The target is the phage tail assembly protein of Salmonella enterica.

Target sequence: MDITDASVTAKSVTLDTPIVRGSTTIETLTIRKPSAGELRGVKLQALMESDVNSIITLLPRITSPALTTGEVNSMDASDLLALGNEVIIFLLPKSVRADLEKA

Starting nanobody, numbered sequentially rather than by an antibody scheme: EVQLVESGGGLVQPGGSLTLSCAASGFTDRVYFDAWYRQAPGKKRELVAGILPNGATFYMDSVKGRFTISRDNAKNSVYLQMNSLRAEDTAVYYCARYSSPGDSYEMTGHWGQGTLVTVSS

Here is the predicted structure of the unmutated complex.
């Protein structure tokens, strides 16, 4: 498998506190590298500093299943920060991201 | 001008410990990804440990539990505590700092000149 596949641009994350959606539960979601358009209204430096408002704004755009703003606002703080870390990793140079995937 | 200066390398016996230091100067950004890389003779440079701007850390599998990366922003310094050293840890260790210029998604890396660690009985 080529190193440019989905593991470079998307990551599966298991939540410590699953999100309840009616009678169903989201335990695992996929987060992907944001496009320039998806970063609209979000400052890159704020994301790098783990700014909570920036993370909350971005997550609905780049998660699968797509989370609602309400779900992200009510998310367990440790899960929110874990997802924010994955965003920060996506902003690192390609070679560094590849090295971190091996770790 | 930006500068990274590594120190703390030397000769140590297997099982021993060393602390590497990386003094940063001239950087004007507030947030950095900092990392230690190493390169053994005849091998490719490899990431050893990294620390994200928010403090989250990452380690290559062979050093987990033995090495600890840390950062002291007040001293503009990054450290690598190396314990339980093995012969295969012998390498030149490089400090690297990545910062984001302007509108770029990707950060620009800066490197020190390296400090030699030799683990030999």
């Amino acid at each position: 498998m080529d190193i440019t596949d989905a593991s470079v641009t998307a990551k599966s994350v298991t939540l410590d506190t699953p999100i309840v959606r009616g009678s169903t539960t989201i335990e695992t979601l996929t987060i992907r590298k944001p496009s320039a358009g998806e970063l609209r209204g979000v400052k890159l430096q704020a994301l790098m500093e783990s700014d909570v408002n920036s993370i909350i704004t971005l997550l609905p755009r780049i998660t699968s299943p797509a989370l609602t703003t309400g779900e992200v606002n009510s998310m367990d703080a440790s899960d929110l920060l874990a997802l924010g870390n994955e965003v920060i990793i996506f902003l690192l140079p390609k070679s560094v991201r590849a090295d971190l995937e091996k770790a | 001008e930006v500068q990274l200066v590594e120190s703390g390398g030397g000769l140590v016996q297997p099982g021993g410990s060393l602390t590497l230091s990386c003094a940063a100067s001239g950087f004007t950004d507030r947030v950095y990804f900092d990392a230690w890389y190493r390169q053994a003779p005849g091998k490719k440079r490899e990431l050893v440990a990294g620390i994200l701007p928010n403090g989250a850390t990452f380690y290559m599998d062979s050093v987990k539990g033995r090495f600890t990366i840390s950062r002291d922003n007040a001293k503009n310094s990054v450290y690598l505590q190396m314990n339980s050293l093995r012969a295969e840890d012998t390498a030149v260790y490089y400090c690297a700092r990545y910062s984001s210029p302007g509108d770029s998604y990707e950060m620009t890396g800066h490197w020190g000149q390296g400090t030699l660690v030799t683990v030999s009985s």

Every structure and binding outcome here comes from computation, not from experiment.

## Candidate 1

The binder changes are proline 53 to alanine in CDR2 and glutamate 106 to proline in CDR3. Pro53 rests on target Met48, while Glu106 only grazes target Lys33, Leu91 and Pro93. Compared with the starting design, the pair is predicted to roughly preserve affinity, so the start remains the current lead.

Neither new residue holds a steady contact. Binder Tyr32 picks up target Met48 and binder Asp103 reaches target Leu44 and Gln45, which may offset the losses.

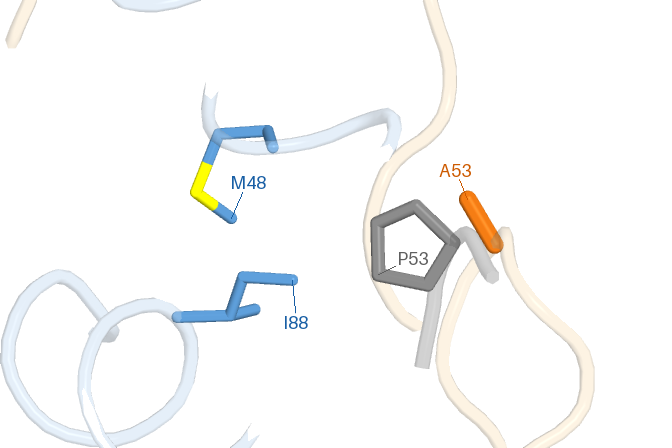
Proline 53 to alanine, with the old side chain gray, the new one orange and target Met48 and Ile88 blue. Each close-up shows one of several predicted models, with close polar atoms joined by dashes; some don't hold up in repeat predictions, and the text doesn't count them.

## Candidate 2

CDR3 takes two changes, tyrosine 105 to isoleucine and methionine 107 to isoleucine. Tyr105 lies against target Ala36, Leu39 and Leu44, and Met107 against target Met48. With both applied, binding should stay about the same, and neither is kept.

Ile105 only brushes target Leu44, while Ile107 settles on target Leu91, Leu92 and Pro93. One hydrophobic patch appears to be traded for another.

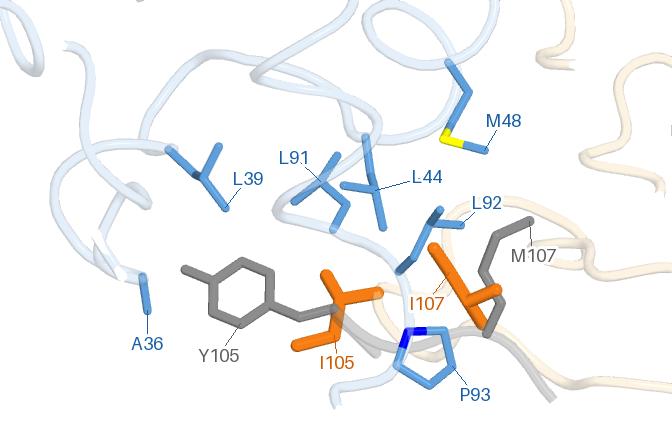
Tyrosine 105 and methionine 107 to isoleucine, with target Leu39, Leu44, Met48 and Leu91 to Pro93.

## Candidate 3

This candidate changes phenylalanine 58 to leucine in CDR2 and tyrosine 98 to glycine in CDR3. Phe58 covers target Ile89 and Leu100, and Tyr98 covers target Pro93 and Val96. In the prediction, it falls far short of the current lead and is dropped.

No reliable binding arrangement emerges. Removing two aromatic rings probably strips away much of the hydrophobic fit, though their effects cannot be separated.

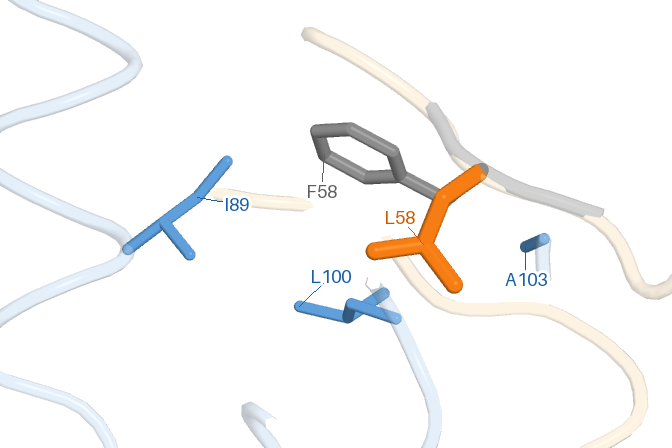
Phenylalanine 58 to leucine, laid onto the earlier design's pose beside target Ile89, Leu100 and Ala103.

## Candidate 4

The changes are asparagine 54 to glutamine in CDR2 and tyrosine 105 to tryptophan. Asn54 hydrogen-bonds to target Ser50 and Asn85, and Tyr105 contacts target Ala36, Leu39 and Leu44. If both were made, predicted binding would be largely untouched, so the current lead stays.

Gln54 keeps only the bond to target Asn85. Trp105 spreads over target Leu39, Lys43, Leu44, Leu47 and Leu91, perhaps balancing the lost bond.

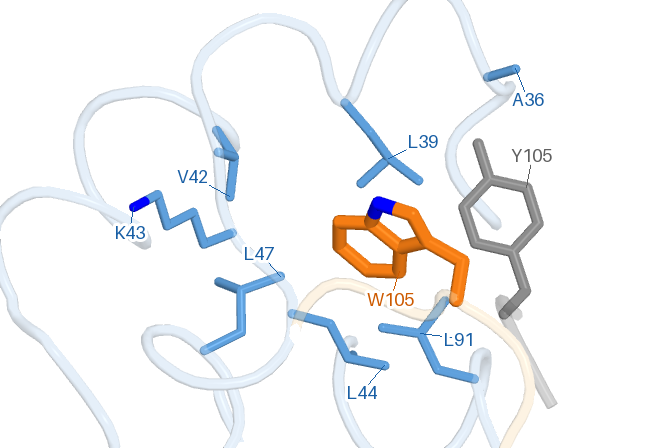
Tyrosine 105 to tryptophan, among target Leu39, Lys43, Leu44, Leu47 and Leu91.

## Candidate 5

Phenylalanine 58 to histidine is paired with glutamate 106 to proline. Phe58 sits on target Ile89 and Leu100, while Glu106 skims target Lys33, Leu91 and Pro93. The pair is predicted to enhance affinity, and this candidate becomes the current lead.

His58 keeps target Leu100, and Pro106 scarcely reaches target Leu91. Binder Asp103 gains target Lys43 and Leu44, including a hydrogen bond to the latter's backbone. Proline may stiffen CDR3 in a useful shape, but it brought no net gain in candidate 1, so neither change earns sole credit.

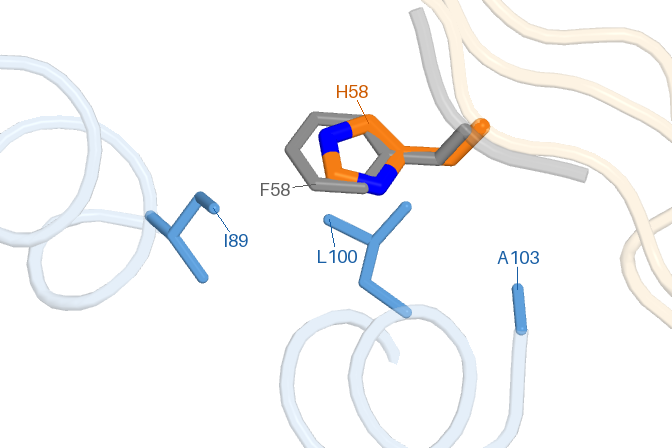
Phenylalanine 58 to histidine, beside target Ile89, Leu100 and Ala103.

## Candidate 6

Next come leucine 52 to isoleucine in CDR2 and tyrosine 98 to methionine. In the current lead, Leu52 touches target Asn85 and Ile89, and Tyr98 touches target Leu92, Pro93 and Val96. With these applied, binding is expected to weaken sharply, and both are discarded.

The binder finds no dependable placement. Isoleucine branches closer to the backbone and methionine lacks a flat ring, so either could spoil the fit despite being hydrophobic.

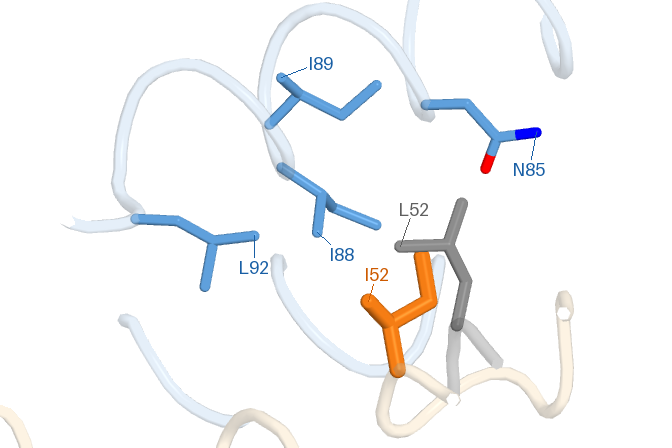
Leucine 52 to isoleucine, near target Asn85, Ile88, Ile89 and Leu92.

## Candidate 7

This candidate changes aspartate 29 to serine in CDR1 and aspartate 103 to glycine in CDR3. Asp29 grazes target Gln45. Asp103 leans on target Lys43 and Leu44 and hydrogen-bonds to the target backbone at Leu44 and Gln45. Its computed standing roughly matches the current lead, which is retained.

Neither replacement makes a lasting contact. Binder Tyr105 gains target Met48 and binder Pro106 gains target Pro93, suggesting that CDR3 can compensate.

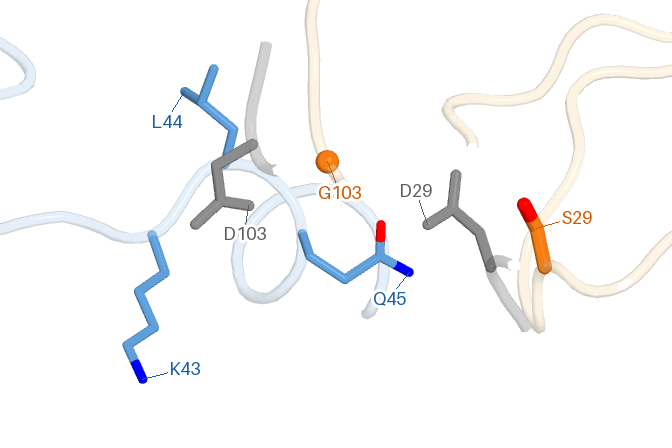
Aspartate 103 to glycine and aspartate 29 to serine, with target Lys43, Leu44 and Gln45.

## Candidate 8

CDR1 receives valine 31 to isoleucine and tyrosine 32 to tryptophan. Val31 nestles against target Met48 and Glu49, while Tyr32 just reaches that methionine. If both were made, predicted binding would be compromised, so neither is kept.

Trp32 meets target Met48, but Ile31 has no steady contact and binder Leu52 shifts from target Ile89 to Ile88. The added bulk may displace the binder along this surface.

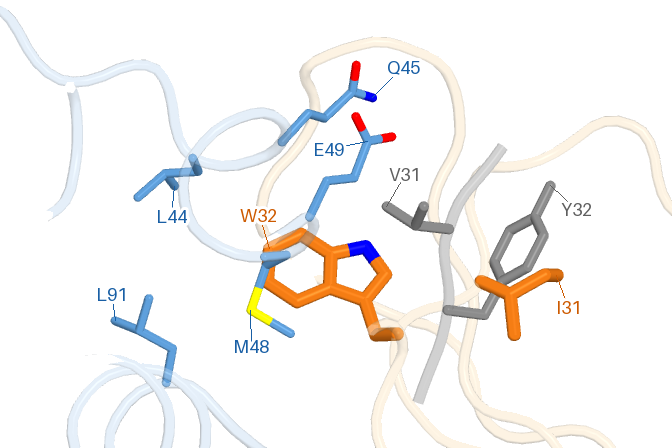
Valine 31 to isoleucine and tyrosine 32 to tryptophan, near target Gln45, Met48 and Glu49.

## Candidate 9

The changes are leucine 52 to threonine and aspartate 103 to lysine. Leu52 contacts target Asn85 and Ile89, and Asp103 engages target Lys43 through Gln45. The pair is predicted to leave affinity about level, and the current lead stands.

Thr52 hydrogen-bonds to target Asn85 and stays against it, which may repay the lost hydrophobic contact. Lys103 only skims target Leu44, again suggesting that the aspartate is dispensable.

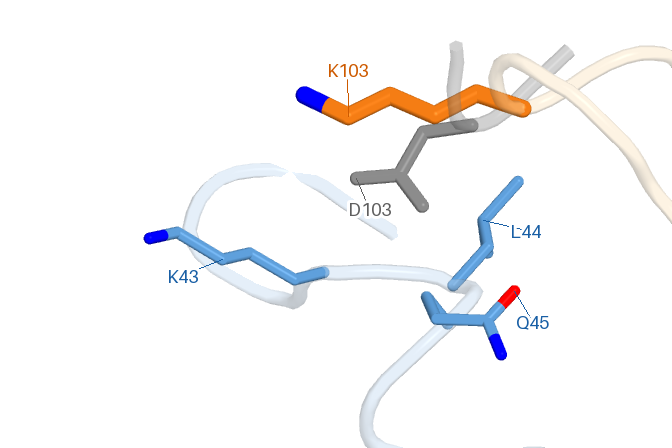
Aspartate 103 to lysine, beside target Lys43, Leu44 and Gln45.

## Candidate 10

Arginine 30 to histidine in CDR1 accompanies asparagine 54 to leucine. Arg30 brushes target Gln45, and Asn54 hydrogen-bonds to target Asn85. With both applied, modelled binding should persist much as before, so the current lead is unchanged.

His30 rests on target Gln45, and Leu54 on target Met48, Leu81 and Asn85. Nonpolar packing seems able to stand in for the hydrogen bond.

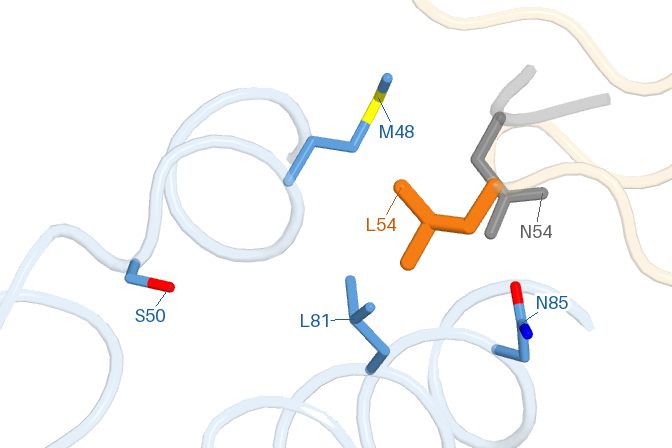
Asparagine 54 to leucine, among target Met48, Ser50, Leu81 and Asn85.

## Candidate 11

This candidate changes aspartate 29 to glutamate and proline 53 to phenylalanine. Asp29 hardly meets target Gln45, whereas Pro53 bridges target Met48 and Ile88. It is computed to underperform the current lead and is set aside.

Glu29 has no stable partner, and Phe53 lies on target Glu49 instead. Binder Val31 loses target Met48 and Glu49, so the large ring may be crowding out CDR1.

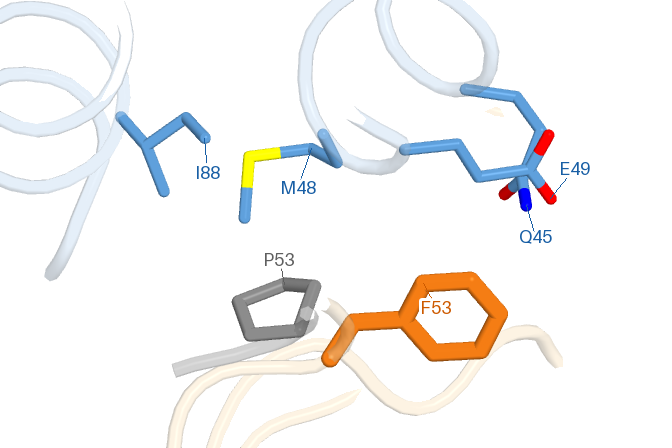
Proline 53 to phenylalanine, with target Gln45, Met48, Glu49 and Ile88.

## Candidate 12

Valine 31 to glutamine comes with tyrosine 105 to methionine. Val31 touches target Met48 and Glu49, and Tyr105 touches target Leu39, Leu44 and Leu91. If both were made, predicted binding would be little affected, and they are not carried forward.

Both new residues keep the same partners, probably because their flexible side chains adapt to the existing space.

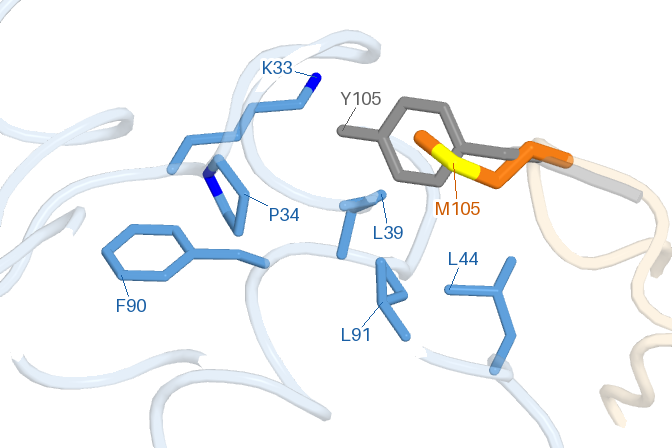
Tyrosine 105 to methionine, near target Leu39, Leu44 and Leu91.

## Candidate 13

The changes are proline 53 to serine and histidine 58 back to phenylalanine. Pro53 lies on target Met48 and Ile88, and His58 on target Leu100. Compared with the current lead, the pair is predicted to reduce affinity and is dropped.

Ser53 hydrogen-bonds to the backbone of target Met48, and Phe58 keeps target Leu100. Binder Val31 loses target Met48 and Glu49. It loses contact in every candidate that replaces Pro53, hinting that proline helps position the loops, although candidate 1 tolerated that loss and the reversion may also matter.

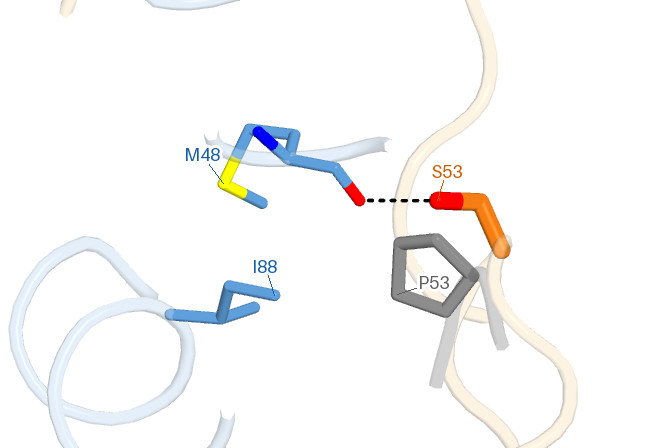
Proline 53 to serine, beside target Met48 and Ile88.

## Candidate 14

Arginine 30 to tryptophan is combined with asparagine 54 to histidine. Arg30 lightly touches target Gln45, and Asn54 hydrogen-bonds to target Asn85. When both are applied, binding is expected to weaken greatly, so neither stays.

Trp30 lies against target Gln45 and hydrogen-bonds to it, and His54 keeps the bond to target Asn85. These contacts do not explain the drop. The cost may lie nearby, where binder Val31 loses target Met48 and Glu49 and binder Pro53 loses target Ile88.

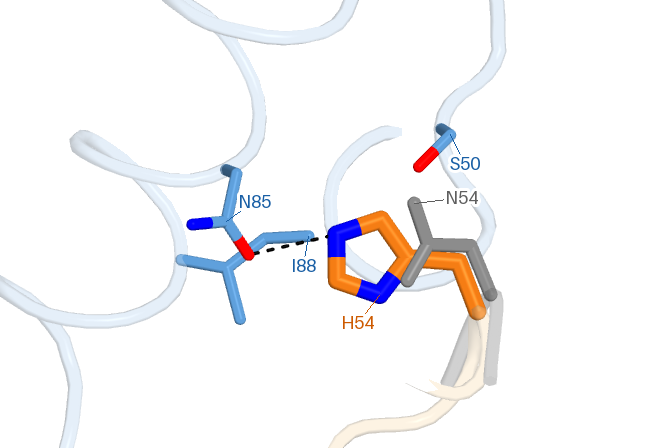
Asparagine 54 to histidine, with target Ser50, Asn85 and Ile88.

## Candidate 15

This candidate changes tyrosine 98 to tryptophan and tyrosine 105 to phenylalanine. Tyr98 covers target Leu92, Pro93 and Val96, and Tyr105 covers target Leu39, Leu44 and Leu91. In the prediction, it outperforms the current lead and replaces it.

Trp98 keeps the same partners, while Phe105 meets target Lys33, Leu44 and Leu91. A broader ring at 98 or the loss of a hydroxyl at 105 may better suit these mostly nonpolar surfaces.

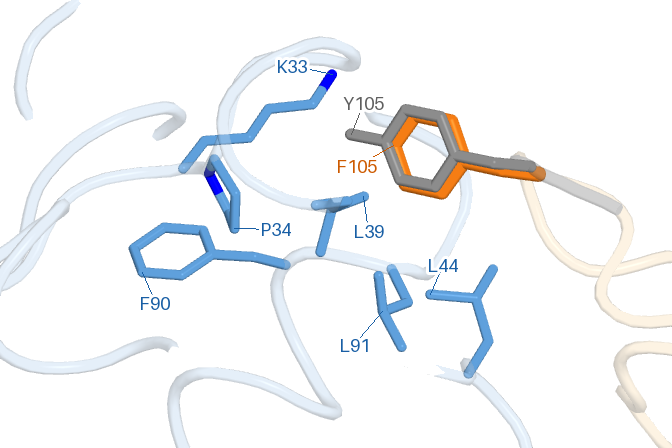
Tyrosine 105 to phenylalanine, near target Lys33, Leu39, Leu44 and Leu91.

## Candidate 16

Alanine 56 to valine in CDR2 joins aspartate 103 to serine. Ala56 just reaches target Asn85. Asp103 contacts target Lys43 and Leu44 and bonds to the target backbone at Leu44 and Gln45. If both were made, predicted binding would improve, making this the current lead.

Val56 sits against target Asn85, Ser103 hydrogen-bonds to target Gln45, and binder Asn54 regains its bond to target Ser50. Valine may fill a gap, while serine offers a hydrogen bond without burying a charge. Either could account for the gain.

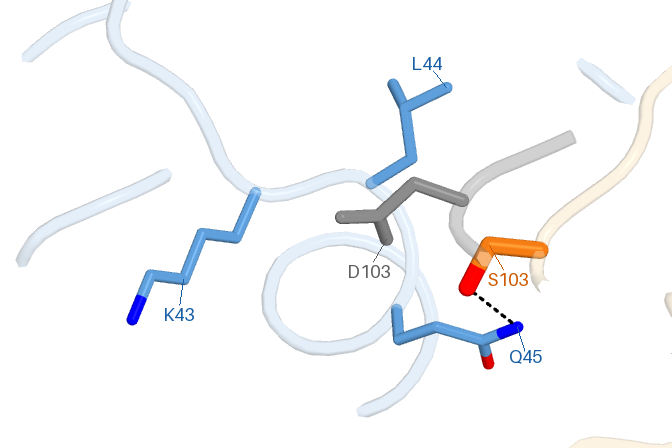
Aspartate 103 to serine, beside target Lys43, Leu44 and Gln45.

## Candidate 17

The changes are leucine 52 to glutamine and phenylalanine 105 to threonine. Leu52 now rests on target Ile88 and Ile89, and Phe105 on target Leu44 and Met48. With both applied, modelled binding should weaken severely, so the current lead stays.

Gln52 hydrogen-bonds to target Asn85 but leaves the isoleucines, and Thr105 only grazes target Leu44 and Leu91. Reduced packing at either position was tolerated in candidates 2 and 9, so losing both together may be the problem.

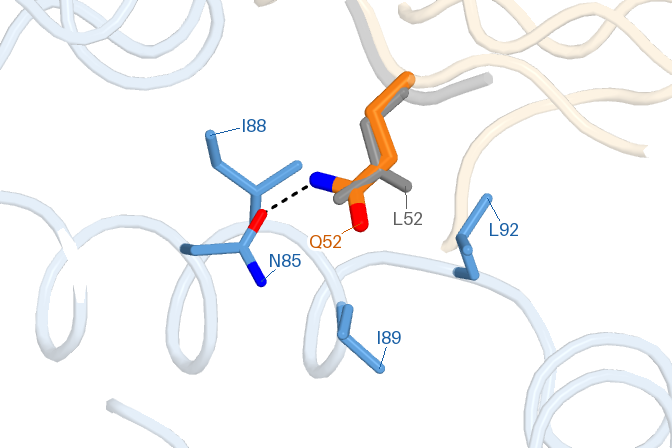
Leucine 52 to glutamine, near target Asn85, Ile88, Ile89 and Leu92.

## The final design

Candidate 16 is the best overall and is predicted to bind far better than the start, with moderate confidence in its modelled interface. It carries His58 and Pro106 from candidate 5, Trp98 and Phe105 from candidate 15, and its own Val56 and Ser103.

Final sequence: EVQLVESGGGLVQPGGSLTLSCAASGFTDRVYFDAWYRQAPGKKRELVAGILPNGVTHYMDSVKGRFTISRDNAKNSVYLQMNSLRAEDTAVYYCARWSSPGSSFPMTGHWGQGTLVTVSS

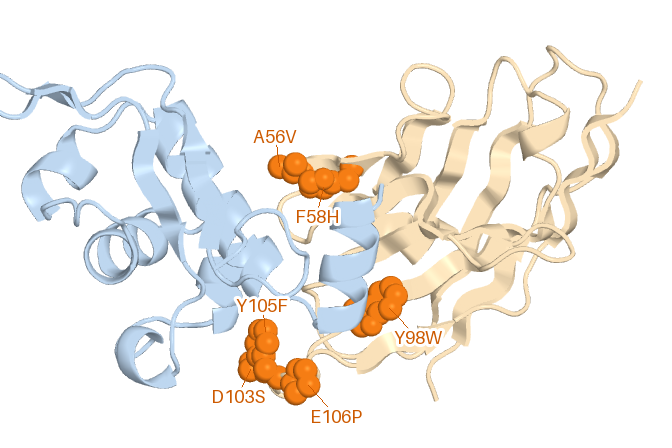
The final complex, with the target pale blue, the binder pale orange and side chains that differ from the start as orange spheres.

## What the target wants

The predictions favor hydrophobic cover over two target regions. In the first, binder Leu52 meets target Ile88 and Ile89, while binder Phe33, His58 and Trp98 between them cover target Leu92, Pro93, Val96 and Leu100. In the second, around target Leu44 and Met48, they favor compact binder residues Val31 and Pro53 and a nonpolar side chain at 105, where several shapes are tolerated.

Polar contacts complete the modelled interface. Binder Arg30 forms a salt bridge with target Glu49, and binder Tyr37, Asn54 and Ser103 hydrogen-bond to target Asp99, Ser50 and Gln45, respectively. Binder position 103 accepts varied side chains.

Because the changes come in pairs, the cautions are inferences. The predictions disfavor removing the aromatic ring at binder position 98, enlarging 31 and 32 together, placing rings at 53 or at both 30 and 54, and making 52 and 105 polar at once.